Student: The target is a DUF3223 domain-containing protein from Streptomyces phaeochromogenes.

Target sequence: MAKVWVGTREFPSKASVTAEYQRILAKYPGDAAAVPAGSQRVTGSDDEAFIRDLIASHPDIVEKTGSGIDHFEVRHYDFGTRGVCLVRTDGTDIDVSLPWSVKHLPTTPPQ

Starting minibinder: MTKEEAVKVLEKLKNMSDEEAADYILELMEDPESYLKFMKLYVDVVINHIPKEEKEKYYKIGELVFGGDSGPEHKKARKRMKEDRDKNQ

Backbone model:
């Protein structure tokens, strides 16, 4: 397994990045009374920074960002997994695949 | 990839954690076109070939691999798996 980088942070493998983002998303279990899917805003500044650095690897991140990132929400899907929704500064939103982002992580140090 | 090859891939996933299985699938995919083709094939195999009592693992793996996207083909795939699960519950 090759080392990868999320921003400037070195990880020993893609699997270790997956473990880290799953740990982060688990902090945001949602509020079923507030949303049908249990969505919850990511409020931890370190968590937000990690998500931002991770999704920077997504091949379509420029298009997905659109007007700019306002914040992230953790969303819950039908079979018990969690993902990230990017909420834009103009109020629109879009899902960003974290597994696809992990697949495209750089294997060389940032310079 | 053929249906027979996809069945063999799914058989390998049985012996993996859900996260390992997702990573394995993502490493098989070279480009967006092959990813979409495999997504459709994966869903077909789960619905038509996987025994009822084993399907839950494969729904979750499929969601881990394909579920974080908003495209029309992704929506169709999620709907098909949800309907299959509801029919078998």

Tutor: All the structures and binding changes here come from a computational model, and none is measured.

Student: Is Asp23Glu/Met29Ile/Leu64Lys predicted to be good or bad for binding?

Tutor: Good, and this candidate becomes the parent. In a binder loop, Ile29 keeps methionine's backbone hydrogen bond to the target's Lys103 and adds a hydrophobic contact with its Trp100. On the binder's helices, Glu23 only grazes the target, and Lys64 sits more loosely against the target's Thr81 than leucine does. The tryptophan contact is a plausible source of the gain, but the three swaps come together.

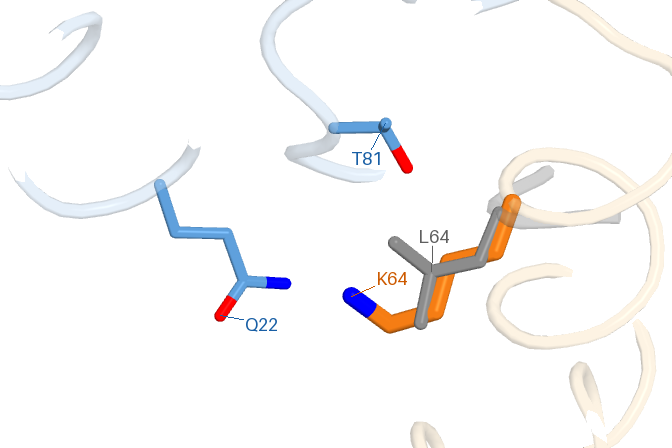
Leu64Lys near the target's Gln22 and Thr81, with the old side chain gray, the new one orange and target residues blue. The close-ups each come from a single predicted structure, whose polar contacts are dashed; a bond that most other predictions lack is treated as absent in the text.

Student: Is Leu26Phe/Glu63Asp/Met81Gln expected to bind more strongly than the parent, or more weakly?

Tutor: Far more weakly, by prediction. Phe26 still lies against the target's Pro99 and Trp100, and Gln81 against its Phe79. Asp63, like glutamate, hydrogen-bonds to the target backbone from Asp78 to Thr81. However, the binder's Gly68 loses its backbone bonds to the target's Val96 and Ser97. A shorter acid might pull the binder out of position, though any of these swaps could be responsible.

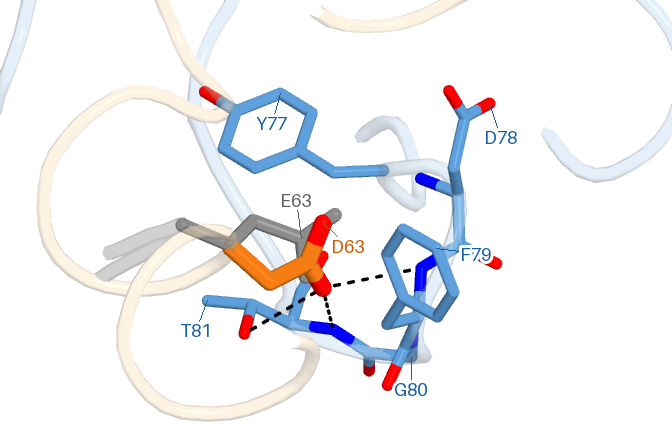
Glu63Asp beside the target's Tyr77, Asp78, Phe79, Gly80 and Thr81.

Student: Is predicted binding lost with Tyr35Arg/Lys64Arg?

Tutor: No, it's preserved, and the parent stays. Arg35, in the binder's third helix, rests on the target's Trp100 as tyrosine does, a reasonable pairing because arginine's flat, charged end suits aromatic rings. Arg64 touches the target as lightly as lysine. The binder's Gly68 trades its bonds to the target's Val96 and Ser97 for one to the target's Lys64.

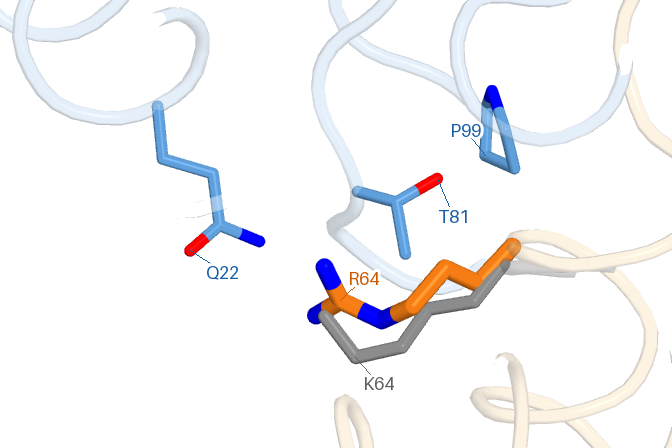
Lys64Arg near the target's Gln22, Thr81 and Pro99.

Student: Is Glu63Tyr predicted to be the better binder?

Tutor: No, it's predicted far worse. From the binder's fourth helix, Glu63 hydrogen-bonds to the backbone of the target's Asp78, Phe79, Gly80 and Thr81, and to the Thr81 side chain. Tyrosine covers much the same patch, but replaces that network with a bond to Asp78. A carboxylate can accept hydrogen bonds from several backbone amides at once, which probably explains why a bulky phenol is a poor substitute.

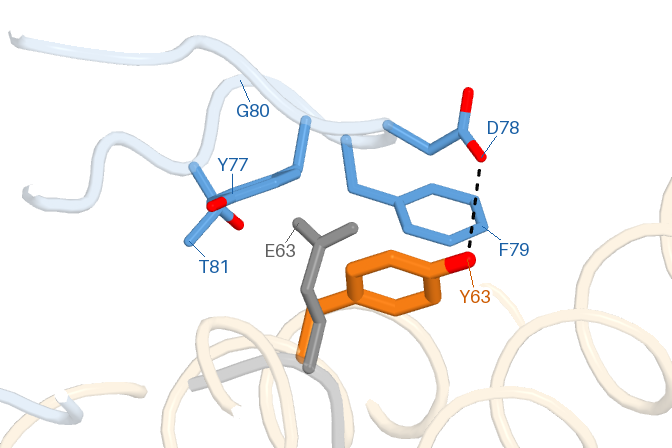
Glu63Tyr alongside the target segment from Tyr77 to Thr81.

Student: Does Glu23Met/Glu63Met improve on the parent's modelled binding?

Tutor: No, it's a large step backward. Met63 is near glutamate's size and touches the same target segment, yet makes none of its hydrogen bonds. Met23 settles against the target's Lys14, and the binder's Lys82 gains a salt bridge to the target's Asp78, without rescuing the candidate. Given the tyrosine result, I suspect the missing carboxylate.

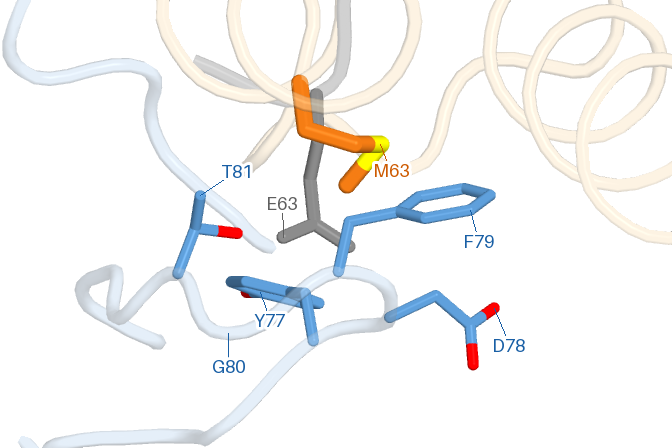
Glu63Met with the target's Tyr77, Asp78, Phe79, Gly80 and Thr81.

Student: Good or bad for predicted binding: Val65Thr?

Tutor: Good, so it is carried forward. The swap puts a hydroxyl in place of a methyl in the fourth helix. Valine just brushes the target's Ser97, threonine just brushes its Pro99, and the binder's Glu63 now also touches the target's Asp78. These small shifts don't really explain the gain.

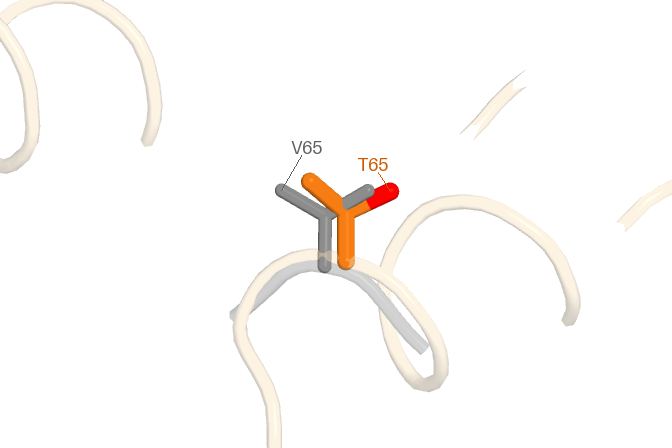
Val65Thr, with no target residue close enough to draw.

Student: Which better describes Leu26Thr/Glu63Pro in the model, a stronger binder or a weaker one?

Tutor: A much weaker one. The model can't place it on the target with confidence, so there are no new contacts to read. Proline removes the Glu63 carboxylate and tends to disrupt helices, while threonine offers less hydrophobic surface than Leu26 presents to the target's Pro99 and Trp100. Either could hurt.

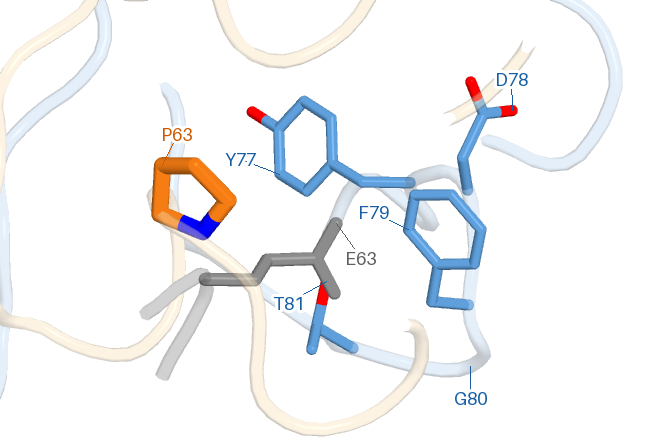
Glu63Pro and the target stretch from Tyr77 to Thr81.

Student: Does computed binding decline with Lys64Arg/Gly68Gln?

Tutor: No, it rises, and this is the new parent. Gly68, in a binder loop, offers only backbone bonds. Glutamine keeps the one to the target's Ser97 and gives up the one to Val96, while its side chain lies against the target's Tyr77 and hydrogen-bonds to Thr81 and the Arg82 backbone. Arg64 also meets the target's Thr81 more closely than lysine. Lys64Arg brings no net gain in its earlier pairing, so the glutamine amide seems the likelier contributor, although it isn't tested alone.

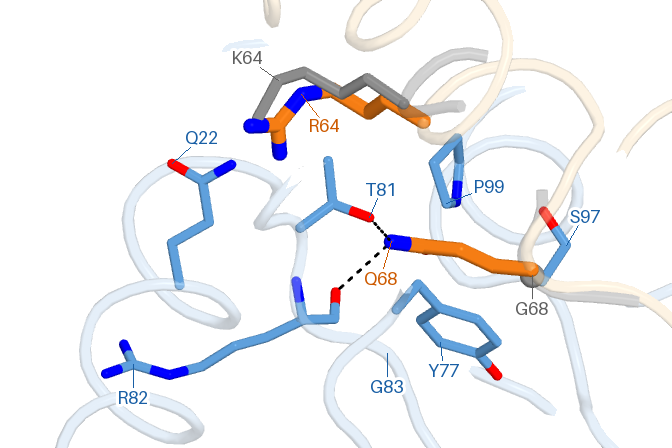
Gly68Gln and Lys64Arg among target residues including Tyr77, Thr81, Arg82 and Ser97.

Student: Does Tyr35Phe/Arg64Ile/Arg85Gly come out as the better binder in the predictions?

Tutor: No, it's comparable, and the parent is unchanged. Phe35 keeps a ring on the target's Trp100, and Ile64 contacts the target's Thr81 and Pro99. Gly85, in the fifth helix, gives up arginine's contact with the target's Phe79 and its bond to the Asp78 backbone. The binder's Arg78 gains a salt bridge to the target's Asp95, so gains and losses may cancel.

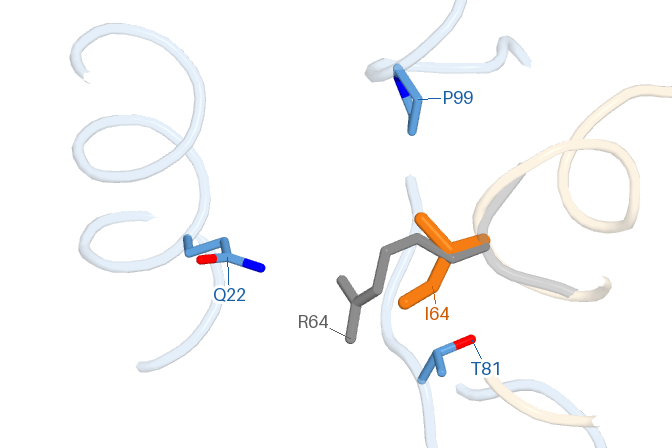
Arg64Ile near the target's Gln22, Thr81 and Pro99.

Student: Is Glu19His/Glu23Met a predicted improvement?

Tutor: No, it's on par, so neither swap is kept. Both sit in the binder's second helix. His19 retains the contact with the target's Thr18 and adds a hydrogen bond to its Gln22. Met23 reaches the target's Pro99, Val102 and Lys103, where glutamate hardly touches anything. Extra contacts evidently needn't pay. Since Met23 is tolerated here, Met63 looks more responsible for the earlier Glu23Met/Glu63Met drop.

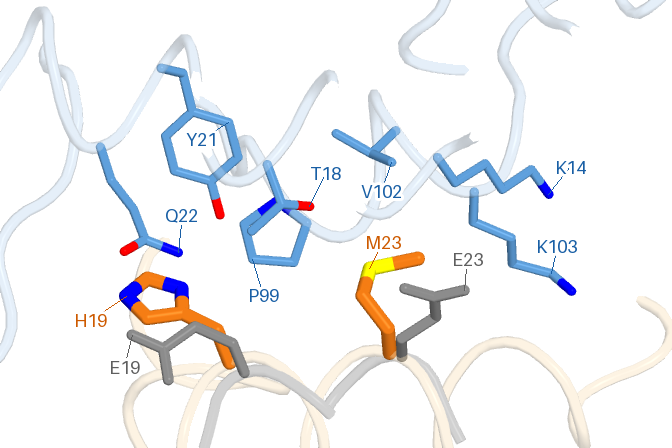
Glu19His and Glu23Met with target residues including Thr18, Gln22, Pro99, Val102 and Lys103.

Student: Would Glu63Met/Arg64Asp be good or bad for binding, as modelled?

Tutor: Bad, the model says. Asp64 forms a hydrogen bond to the target's Thr81, but Met63 again lacks glutamate's network, and the binder's Gln68 loses its bonds to the target's Thr81 and Arg82. An acid one position along apparently cannot stand in for Glu63.

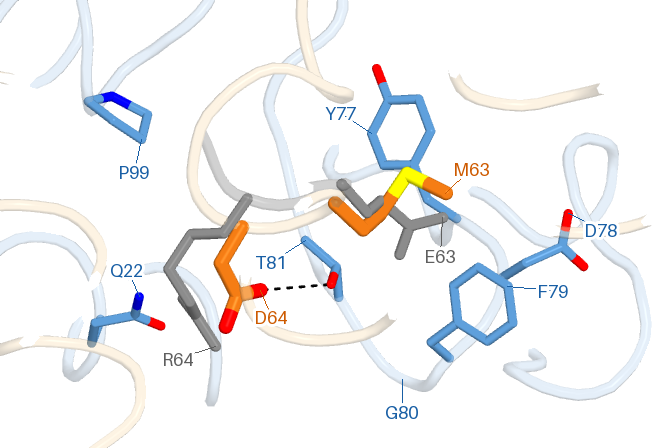
Glu63Met and Arg64Asp near the target's Tyr77 to Thr81, Gln22 and Pro99.

Student: Stronger or weaker in the predictions: Glu19Thr/Tyr59Val?

Tutor: Far weaker. Thr19 keeps the contact with the target's Thr18 and gains a bond to its Gln22, much as histidine does. Val59, in the fourth helix, still touches the target's Phe79, so no obvious lost contact accounts for the drop. My inference is that valine covers that ring less well than tyrosine and suits a helix less, but Thr19 could share the blame.

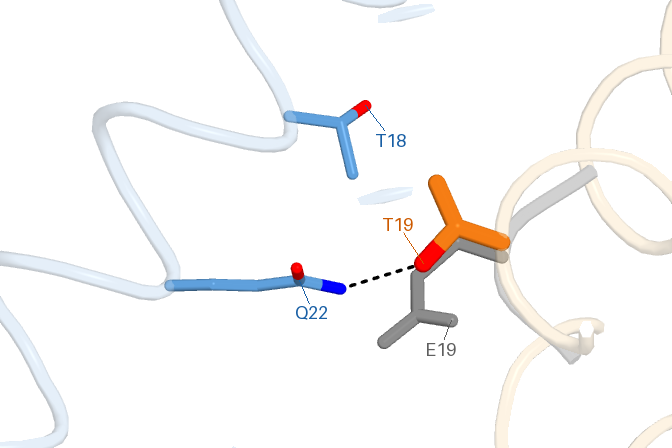
Glu19Thr beside the target's Thr18 and Gln22.

Student: Is binding expected to be lost with Ile29Tyr?

Tutor: Yes, predicted binding declines. Tyr29 keeps the backbone bond to the target's Lys103 but loses isoleucine's contact with Trp100. The starting methionine lacks that contact too, suggesting that a compact, branched side chain fits this spot better.

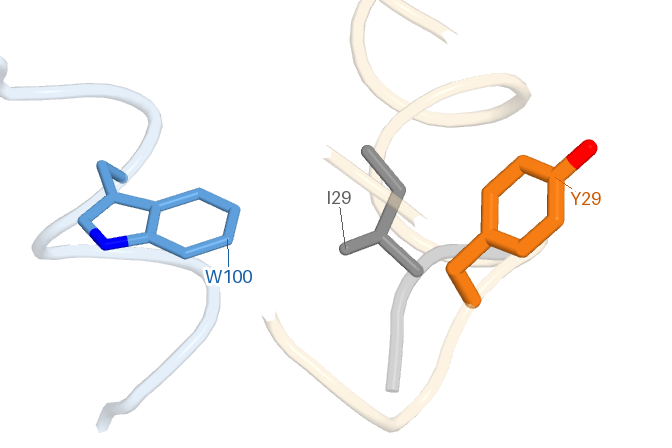
Ile29Tyr next to the target's Trp100.

Student: Is Tyr35Arg/Arg85Tyr predicted to bind better than the parent?

Tutor: Yes, predicted better, and both swaps are kept. Arg35 takes over tyrosine's contact with the target's Trp100. Tyr85 gives up arginine's bond to the backbone of the target's Asp78, but sets an aromatic ring against its Phe79. That pairing may help, especially as the earlier candidate with Tyr35Arg only breaks even. Still, neither swap is isolated, and the binder's Asp69 loses contacts, so the explanation is incomplete.

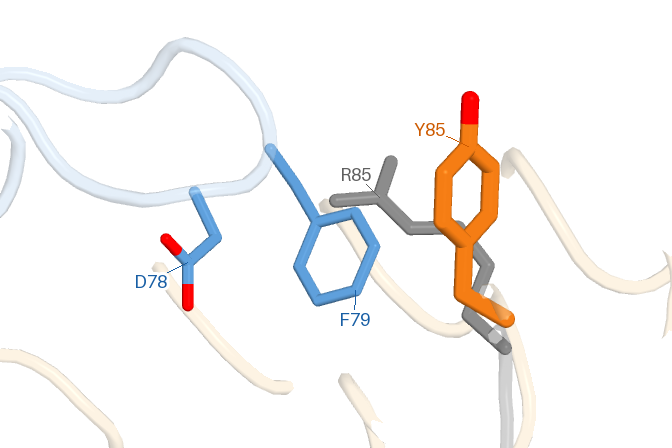
Arg85Tyr beside the target's Asp78 and Phe79.

Student: Is Arg35Lys/Tyr59Phe an improvement in computed binding?

Tutor: No, it's level with the parent, which stays. Lys35 remains on the target's Trp100 and Phe59 on its Phe79. Set beside the valine candidate, this suggests that the ring at binder position 59 matters more than the hydroxyl.

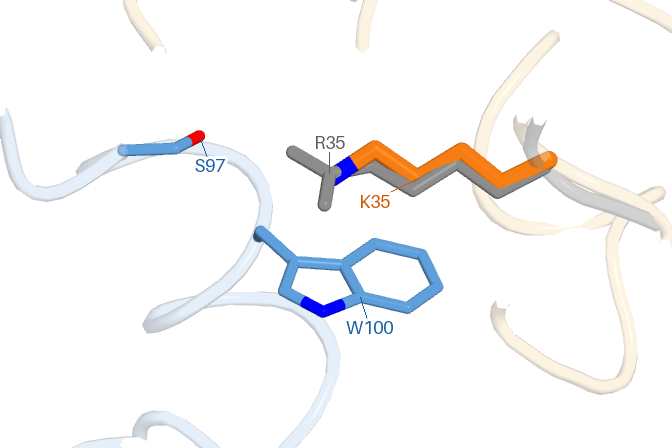
Arg35Lys near the target's Ser97 and Trp100.

Student: And is Gly67Leu good or bad for predicted binding?

Tutor: Neither, and it isn't kept. At this binder loop position, glycine and leucine both merely skim the target's Tyr77, so the added side chain seems to find little to grip.

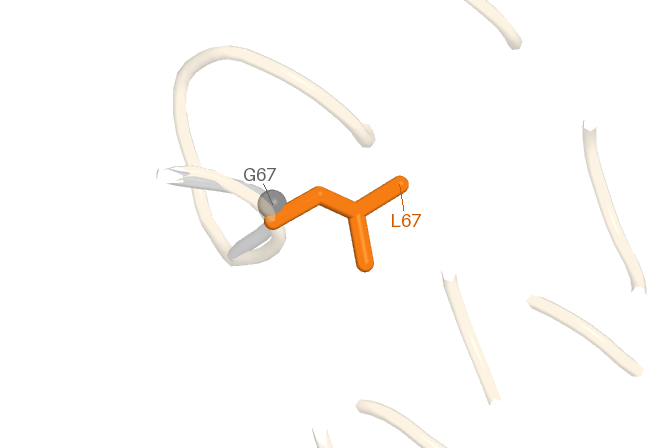
Gly67Leu, with no target residue near enough to be shown.

Student: Which design is best overall?

Tutor: The current parent, Asp23Glu/Met29Ile/Tyr35Arg/Leu64Arg/Val65Thr/Gly68Gln/Arg85Tyr relative to the start. It is predicted to bind far better than the starting design, with a confidently modelled interface.

Final sequence: MTKEEAVKVLEKLKNMSDEEAAEYILELIEDPESRLKFMKLYVDVVINHIPKEEKEKYYKIGERTFGQDSGPEHKKARKRMKEDYDKNQ

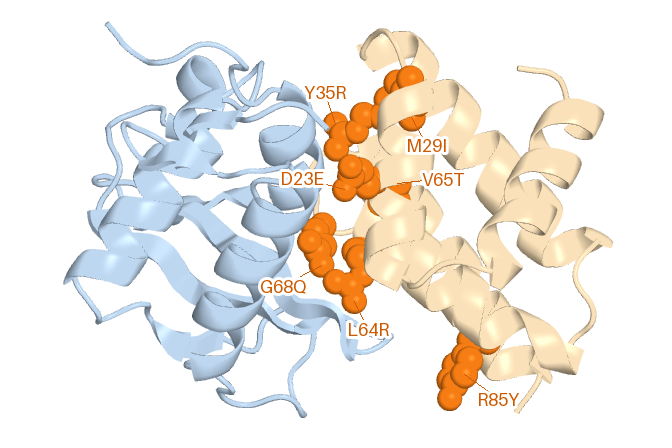
The final complex, with the target pale blue, the binder pale orange and side chains that differ from the start as orange spheres.

Student: So what does this target want from a binder?

Tutor: Above all, the predictions favor glutamate at binder position 63, bonding to the target backbone from Asp78 to Thr81. Every candidate replacing it fares worse, even the one with aspartate, though only tyrosine is tried alone. Nearby, they favor Gln68, whose amide reaches the target's Thr81 and Arg82, and aromatic rings at binder positions 59 and 85 against the target's Phe79. They also prefer threonine to valine at 65, for unclear reasons.

Around the target's Pro99 and Trp100, they favor the binder's aliphatic Leu26 and Ile29, while position 35 appears to accept either a ring or a long, positively charged side chain. The binder's Glu27 and Asp69 form salt bridges with the target's Lys14 and Lys64, but their importance is untested. Binder positions 23, 64 and 67 look more forgiving.

The predictions argue against replacing Glu63 or putting tyrosine at 29. More tentatively, since these swaps never appear alone, they argue against shrinking the ring at 59 or changing Leu26.